Nanobody mutations against a Tulasnella ubiquitin-like domain

The starting design was a 122-residue nanobody that could not be placed with confidence on its target, a ubiquitin-like domain-containing protein from Tulasnella calospora MUT 4182. All structures and binding effects described here were predicted by computation, and none was measured.

The target, possibly one domain of the full protein: MSDFKLIVTDKLGRQVTVTANPSTTVDQLKELVADKTGLSGPEIILGKKNTYVIYSNGTATLSNYKIDERTPLFMRQ

The starting nanobody: QVQLQESGGGLVQAGGSLRLSCAVSGSISSINDVDWYRQAPGKQRELVASLTRSGRTNYADSVKGRFTITRDNAKNTVYLQMNSLKPEDTAVYYCHAVRIISRAGEKMQPYWGQGTQVTVSS

Folding the sequences together gives this model.
């Protein structure tokens, strides 16, 4: 597995970039975003940008959700 | 399901104040955050203020320090206090909420109010 970058956009259009891999869990991804933003990881809700999809299973991996470097993500609190 | 009803818009002089209200009714226990958006003629709708379920607030740079979003849980109503209004604040203001249906397949469901006109004259 190799690392890739993910872009996460908030409701105000601000972006953060995190580095993850296919084995990263959703909970781990929230903590990566939290570290860069100062937010509380457990309060972050991640989803696929421009869709109704949310990634609610914190123990699921990025590969389980088919998230890769081309997947634009959003976050809300 | 969820209904949003806005009120409090109108005509006001520059430097004045208005308070917008967004009454939330229906299946409100699953509402995550409540926001205010605005749209001026010929422009894209933009987020103005956000209030999360945990009570965290976020503001667009153009309104920070002038606008305040608050919630009255007893009335299920979210307010936008708008102070020091400028002609550039002229827009239709929309209340927006999201219901998250994680038990129903990890989806979010957006709801919009009808909008309320705010006009700031010079």
């Amino acid at each position: 597995m190799s690392d890739f970058k993910l872009i996460v956009t908030d409701k105000l259009g601000r972006q953060v970039t995190v580095t993850a891999n296919p084995s990263t869990t959703v909970d781990q991804l929230k903590e990566l975003v939290a570290d860069k933003t100062g937010l509380s990881g457990p309060e972050i809700i991640l989803g696929k940008k421009n869709t109704y999809v949310i990634y609610s299973n914190g123990t699921a991996t990025l590969s389980n959700y088919k998230i890769d470097e081309r997947t634009p993500l959003f976050m809300r609190q | 399901q969820v209904q949003l009803q806005e009120s409090g818009g109108g005509l006001v002089q520059a430097g004045g104040s208005l308070r917008l209200s967004c009454a939330v009714s229906g299946s409100i226990s699953s509402i995550n955050d409540v926001d205010w958006y605005r749209q001026a003629p010929g422009k894209q709708r933009e987020l103005v203020a956000s209030l999360t379920r945990s009570g965290r607030t976020n503001y667009a740079d153009s309104v920070k320090g002038r606008f305040t979003i608050t919630r009255d849980n007893a009335k299920n109503t979210v307010y936008l206090q708008m102070n020091s209004l400028k002609p550039e604040d002229t827009a239709v203001y929309y209340c927006h909420a999201v219901r998250i249906i994680s038990r129903a397949g990890e989806k979010m469901q957006p709801y919009w109010g009808q909008g309320t006109q705010v006009t700031v004259s010079s």

Numbering runs sequentially along each chain, without an antibody scheme. Mutations were always in the nanobody, and each round was built on the current lead and compared with it.

Round 1 paired Y59I in CDR2 with P110R in CDR3 and scored below the starting design. Neither version had a reliable pose, so contacts could not explain the difference.

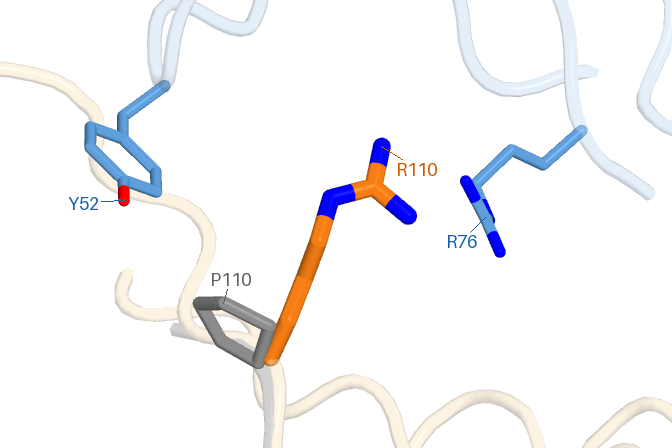
P110R is shown with target Y52 and R76, the old side chain in gray, the new in orange and target residues in blue. Only one of the repeated predictions is pictured each time, with dashes for its possible hydrogen bonds; only those that persist from model to model count as bonds in the text.

Round 2, D33A in CDR1 with P110A, was predicted to bind worse. Removing a charge and a rigid proline left the placement as uncertain as before.

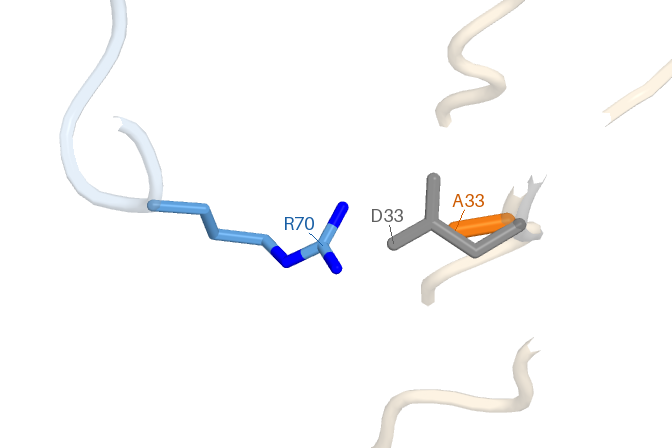
D33A with target R70, the old binder laid onto the new pose.

Round 3 put S50K in CDR2 and I100Y in CDR3, giving a weaker expected binder. Again there was no trustworthy interface to interpret, and the starting design stayed.

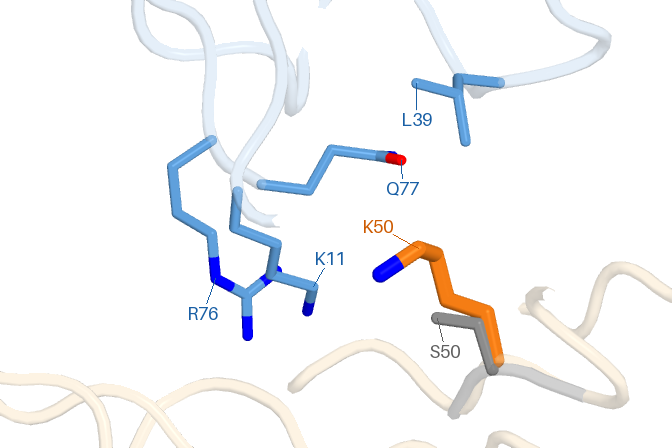
S50K with target K11, R76 and Q77, the old binder laid onto the new pose.

Round 4 combined N58E in CDR2 with M108L in CDR3, was predicted to bind better and became the current lead. A defined pose emerged, with E58 forming a salt bridge to target R14. L108 made a backbone-to-backbone hydrogen bond with target Y52 and rested against I54, F74 and R76. Either the charge pair or the hydrophobic fit could have settled the complex.

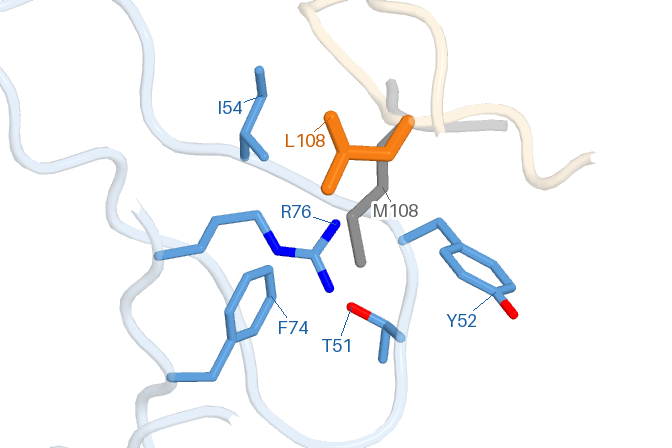
M108L with target Y52, I54, F74 and R76.

Round 5, D33R with R53W in CDR2, scored far below the current lead. D33 had bridged to target K11 and R76, while R53 only grazed Q77. The pose became uncertain, plausibly because an arginine now faced two positive side chains, though the bulky tryptophan may have contributed.

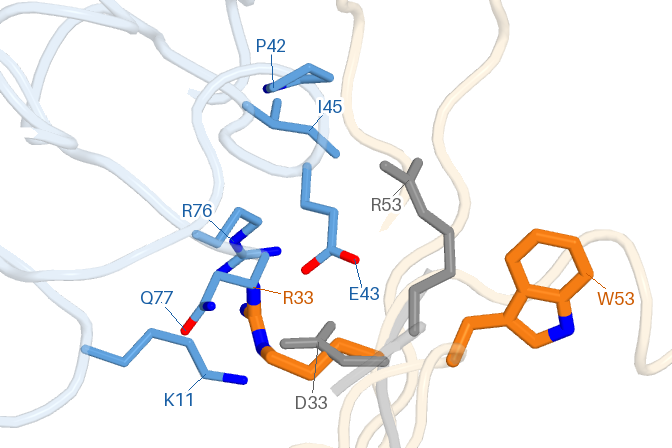
R53W and D33R laid onto the earlier pose, with target K11, R76 and Q77.

Round 6 introduced D35Q in CDR1 and S54E in CDR2 and was predicted to bind far worse. The defined pose was lost. Neutral glutamine could not preserve D35's salt bridge to target K11, and glutamate may have been repelled by target E43, which S54 had brushed.

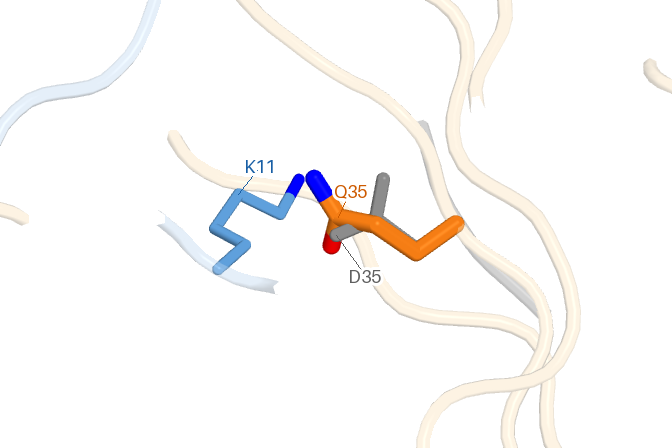
D35Q laid onto the earlier pose, with target K11.

Round 7 made I31L in CDR1 and E106D and K107R in CDR3, scored above the current lead and replaced it. The shorter D106 kept the backbone bond to target I54 and hydrogen-bonded to S56, where glutamate had only packed. Nanobody I100 also settled against target I54. L31 stayed off the interface and R107 at its fringe, so position 106 seemed the likeliest contributor, although it was not tested alone.

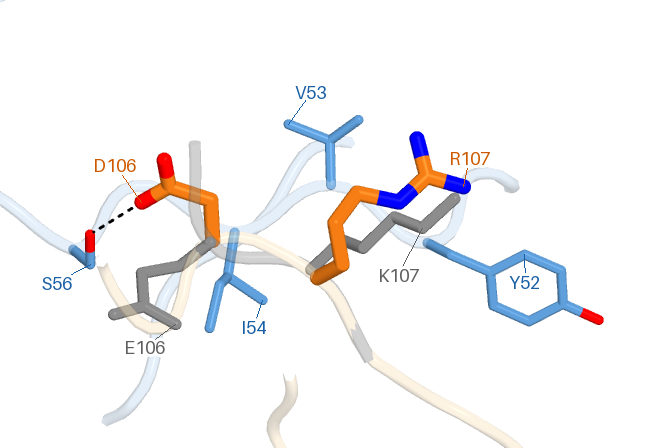
E106D and K107R with target Y52, I54 and S56.

Round 8, D35F with S54D, was expected to be a much weaker binder. The acid that paired with target K11 was gone, another was introduced at the position beside target E43, and the nanobody no longer docked convincingly.

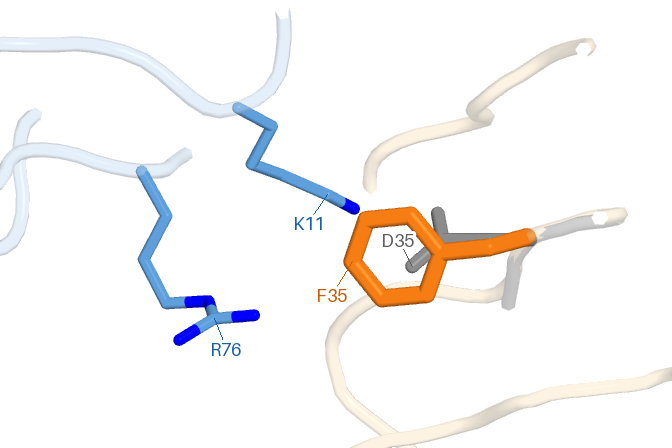
D35F laid onto the earlier pose, with target K11 and R76.

Round 9 combined D35G, S54D and R107G and scored far below the current lead. No reliable pose remained. R107 had only skimmed target Y52 and I54. Polar, aromatic and minimal replacements for D35 had now fared alike, suggesting that its charge mattered, but each had come with an acid at 54.

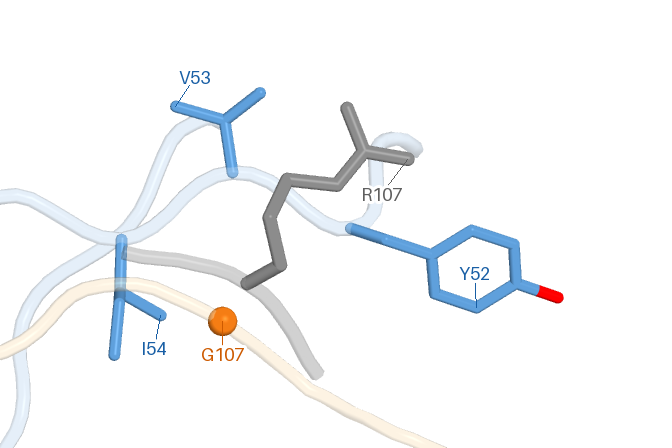
R107G laid onto the earlier pose, with target Y52, V53 and I54.

Round 10, S54N with S102L in CDR3, was predicted to bind better and was carried forward. N54 still only brushed target E43, and L102 gained glancing contact with I54 and S56. Elsewhere, nanobody R56 now packed against target Q77 and D106 against I54, while I100 moved from I54 to I45. Target R76 lost its contacts with nanobody D33 and V98. The benefit may have come from this resettling.

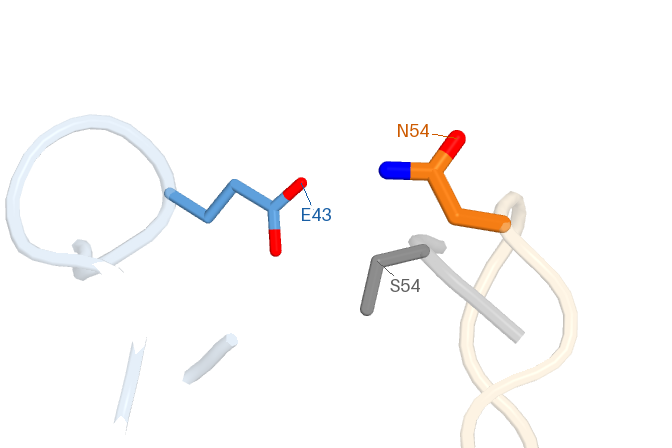
S54N with target E43.

Round 11 paired N32H in CDR1 with L108I and scored below the current lead. H32 kept asparagine's hydrogen bond to the target Q77 backbone and added packing on I45, R76 and Q77, while nanobody D33 regained its bridge to R76. However, I108 traded target F74 for R76, so its beta-branched shape may have suited that patch less well.

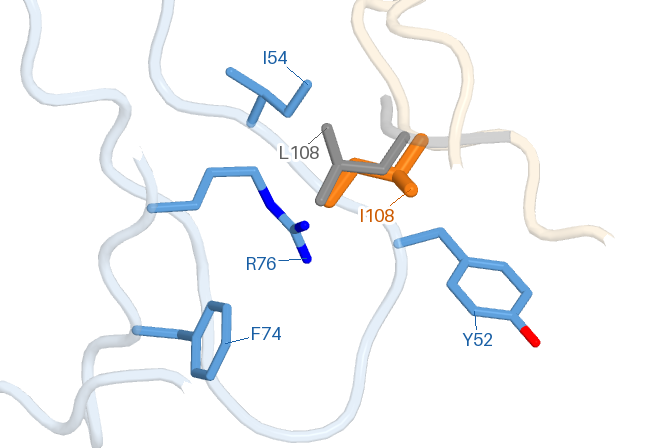
L108I with target Y52, I54, F74 and R76.

Round 12, S50T with L102I, was predicted to bind worse. Serine's hydrogen bond to target K11 gave way to simple packing, I102 made no lasting contact, and nanobody E58 came close to the like-charged target D10. Any of these could have been the cost.

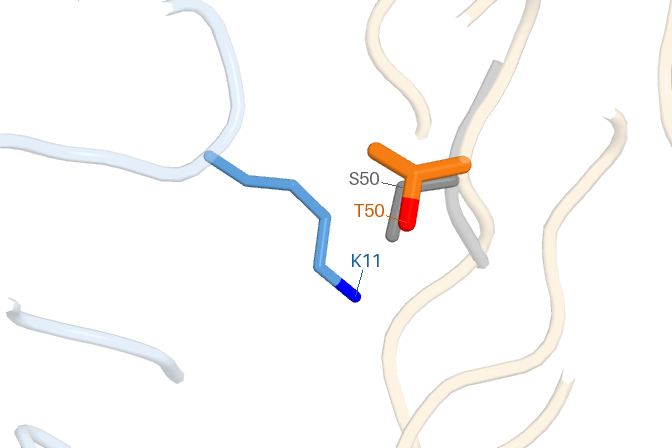
S50T with target K11.

Round 13 made D33S and I100F, and the expected binding was weaker. Position 33 exchanged its salt bridge to target K11 for a hydrogen bond to R76. F100 lay on target I54 instead of I45, and L108 lost target F74. The new contacts apparently did not repay the losses.

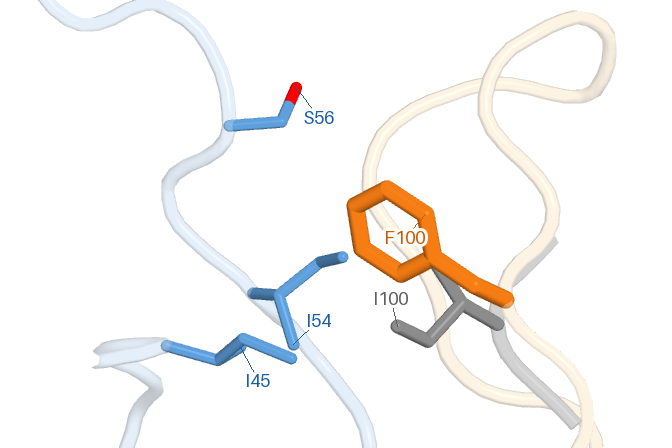
I100F with target I45, I54 and S56.

Round 14 combined T52Y in CDR2, N54D and D106E and scored below the current lead. The new tyrosine packed on target Q77, E106 added hydrogen bonds to target Y65 and the S56 backbone, and target R76 regained partners. Position 54 lost only its faint contact with target E43, so the contacts did not readily explain the result.

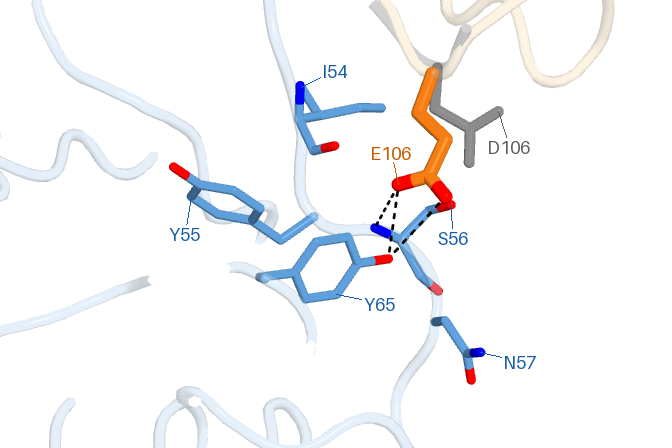
D106E with target I54, S56 and Y65.

Round 15, with I100Y, D106S and L108M, was predicted to bind worse. Both CDR3 backbone bonds survived, Y100 spanned target I45 and I54, and M108 added packing on target Y52. Position 106 still hydrogen-bonded to target S56 but stopped packing against it, and nanobody R56 came off target Q77. These losses may have outweighed the gains.

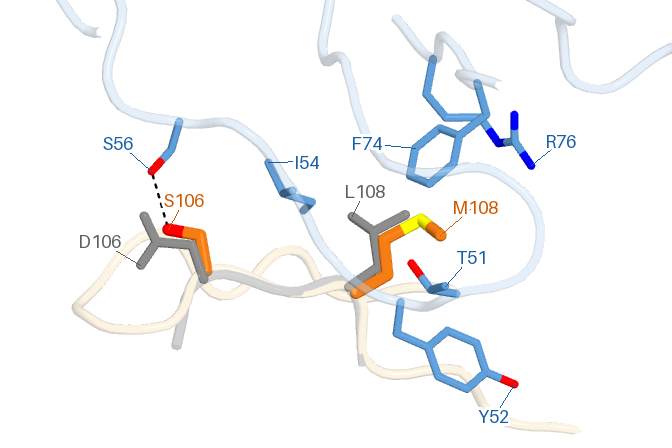
L108M and D106S with target Y52, I54, S56 and F74.

Round 16 brought together N32H and D33A, was expected to be a stronger binder and became the current lead. H32 packed on target I45 and Q77 and kept the bond to the Q77 backbone. With D33's bridge gone, the charges changed partners. Nanobody D35 switched from target K11 to R76, S50 hydrogen-bonded to R76, and E58 picked up K11, though L108 lost target F74. Each mutation had appeared earlier in a lower-scoring pair, so their value probably depended on context.

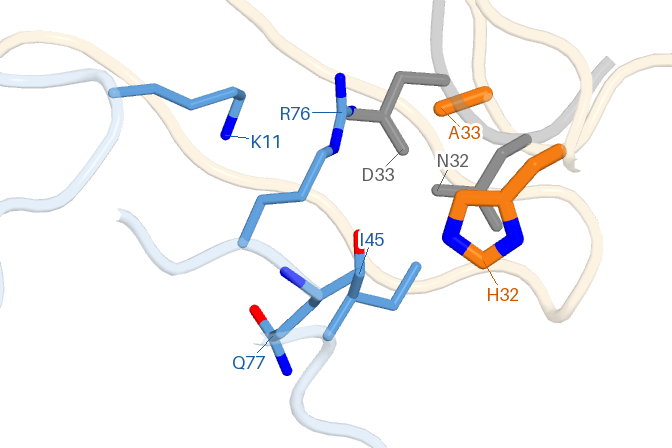
N32H and D33A with target K11, I45, R76 and Q77.

Round 17, I100V and R103V in CDR3, scored about level with the current lead and was not kept. The smaller V100 only grazed target I45 and I54, suggesting some tolerance for looser packing there. Neither residue at 103 made steady contact.

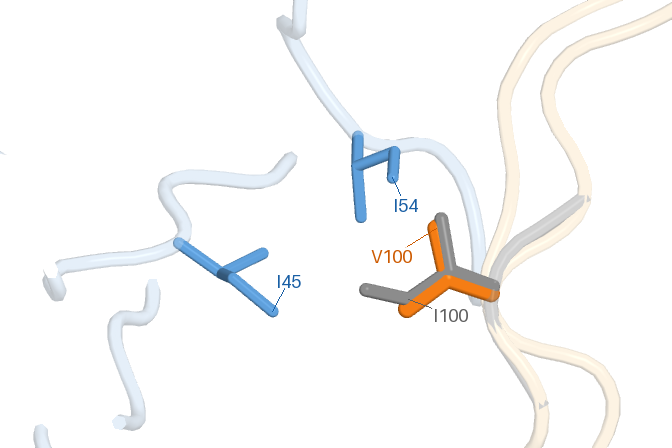
I100V with target I45 and I54.

Round 18 combined A33D, E58N and L108I and was predicted to bind far worse. D33 bridged target K11 and R76, nanobody D35 and S50 swung back to K11, and H32 lost its bond to target Q77. I108 added packing on target R76. N58 still hydrogen-bonded to target R14 but could not form glutamate's salt bridges, probably an important part of the loss.

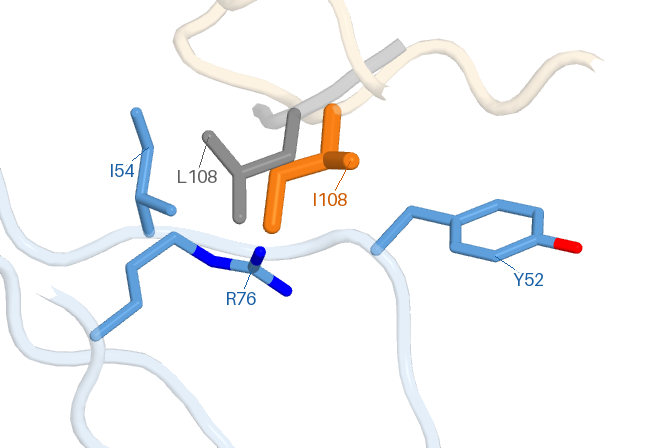
L108I with target Y52, I54 and R76.

Round 19, with E58S, Y59N and P110L, scored far below the current lead. Serine gave up the bridges to target K11 and R14 and the packing on L12. Position 59 lost a slight contact with L12, while L110 lay against target Y52 as proline had. This again pointed to E58, without isolating it.

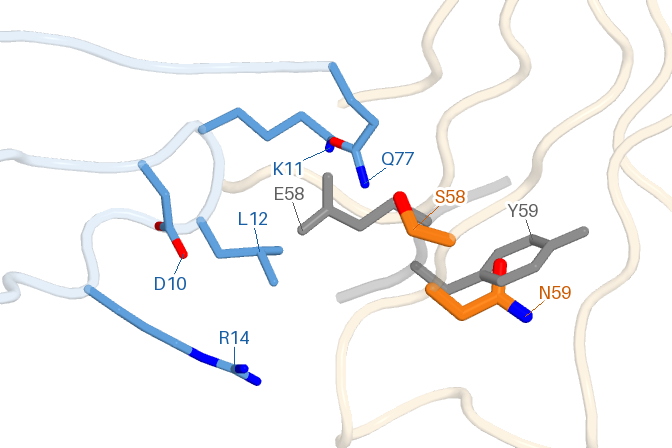
E58S and Y59N with target D10, K11, L12 and R14.

The best design overall came from round 16 and carried I31L, N32H, D33A, S54N, N58E, S102L, E106D, K107R and M108L. It had a confidently modelled interface and was predicted to bind far better than the start.

Its sequence: QVQLQESGGGLVQAGGSLRLSCAVSGSISSLHAVDWYRQAPGKQRELVASLTRNGRTEYADSVKGRFTITRDNAKNTVYLQMNSLKPEDTAVYYCHAVRIILRAGDRLQPYWGQGTQVTVSS

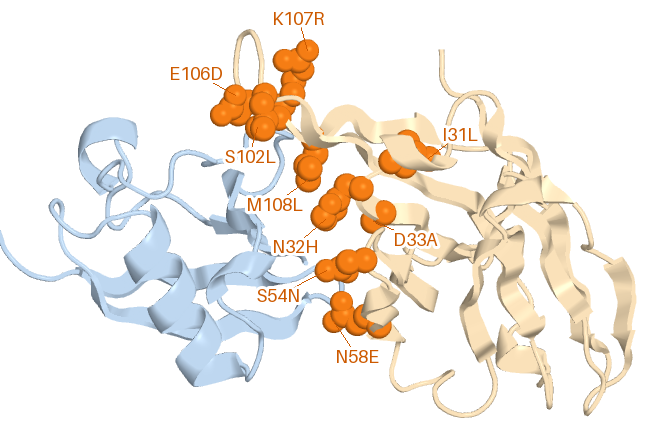
The whole final complex, with the target pale blue, the binder pale orange and side chains that differ from the start as orange spheres.

The predictions favored well-placed acids facing the target's basic residues. Nanobody E58 bridged K11 and R14 despite the nearby target D10, and D35, supported by the small hydroxyl side chain of S50, held R76. Alongside these, alanine suited position 33 when paired with a histidine at 32 that covered target I45 and Q77. Framework L47 rested on target K11 and L12, nanobody T52 lay against Q77, and R56 supplied a positive partner for target E43.

In CDR3, the favored arrangement bonded the backbones of 106 and 108 to target I54 and Y52, with a short aspartate at 106 reaching S56 and a leucine at 108 covering I54. An aliphatic residue at 100 met target I45, while R107 and P110 packed on target Y52.

The predictions most disfavored combinations that removed the acid at 35 or 58 or put arginine at 33. Variants with an acid at 54, an aromatic at 100 or isoleucine at 108 also consistently scored lower, though always alongside other mutations.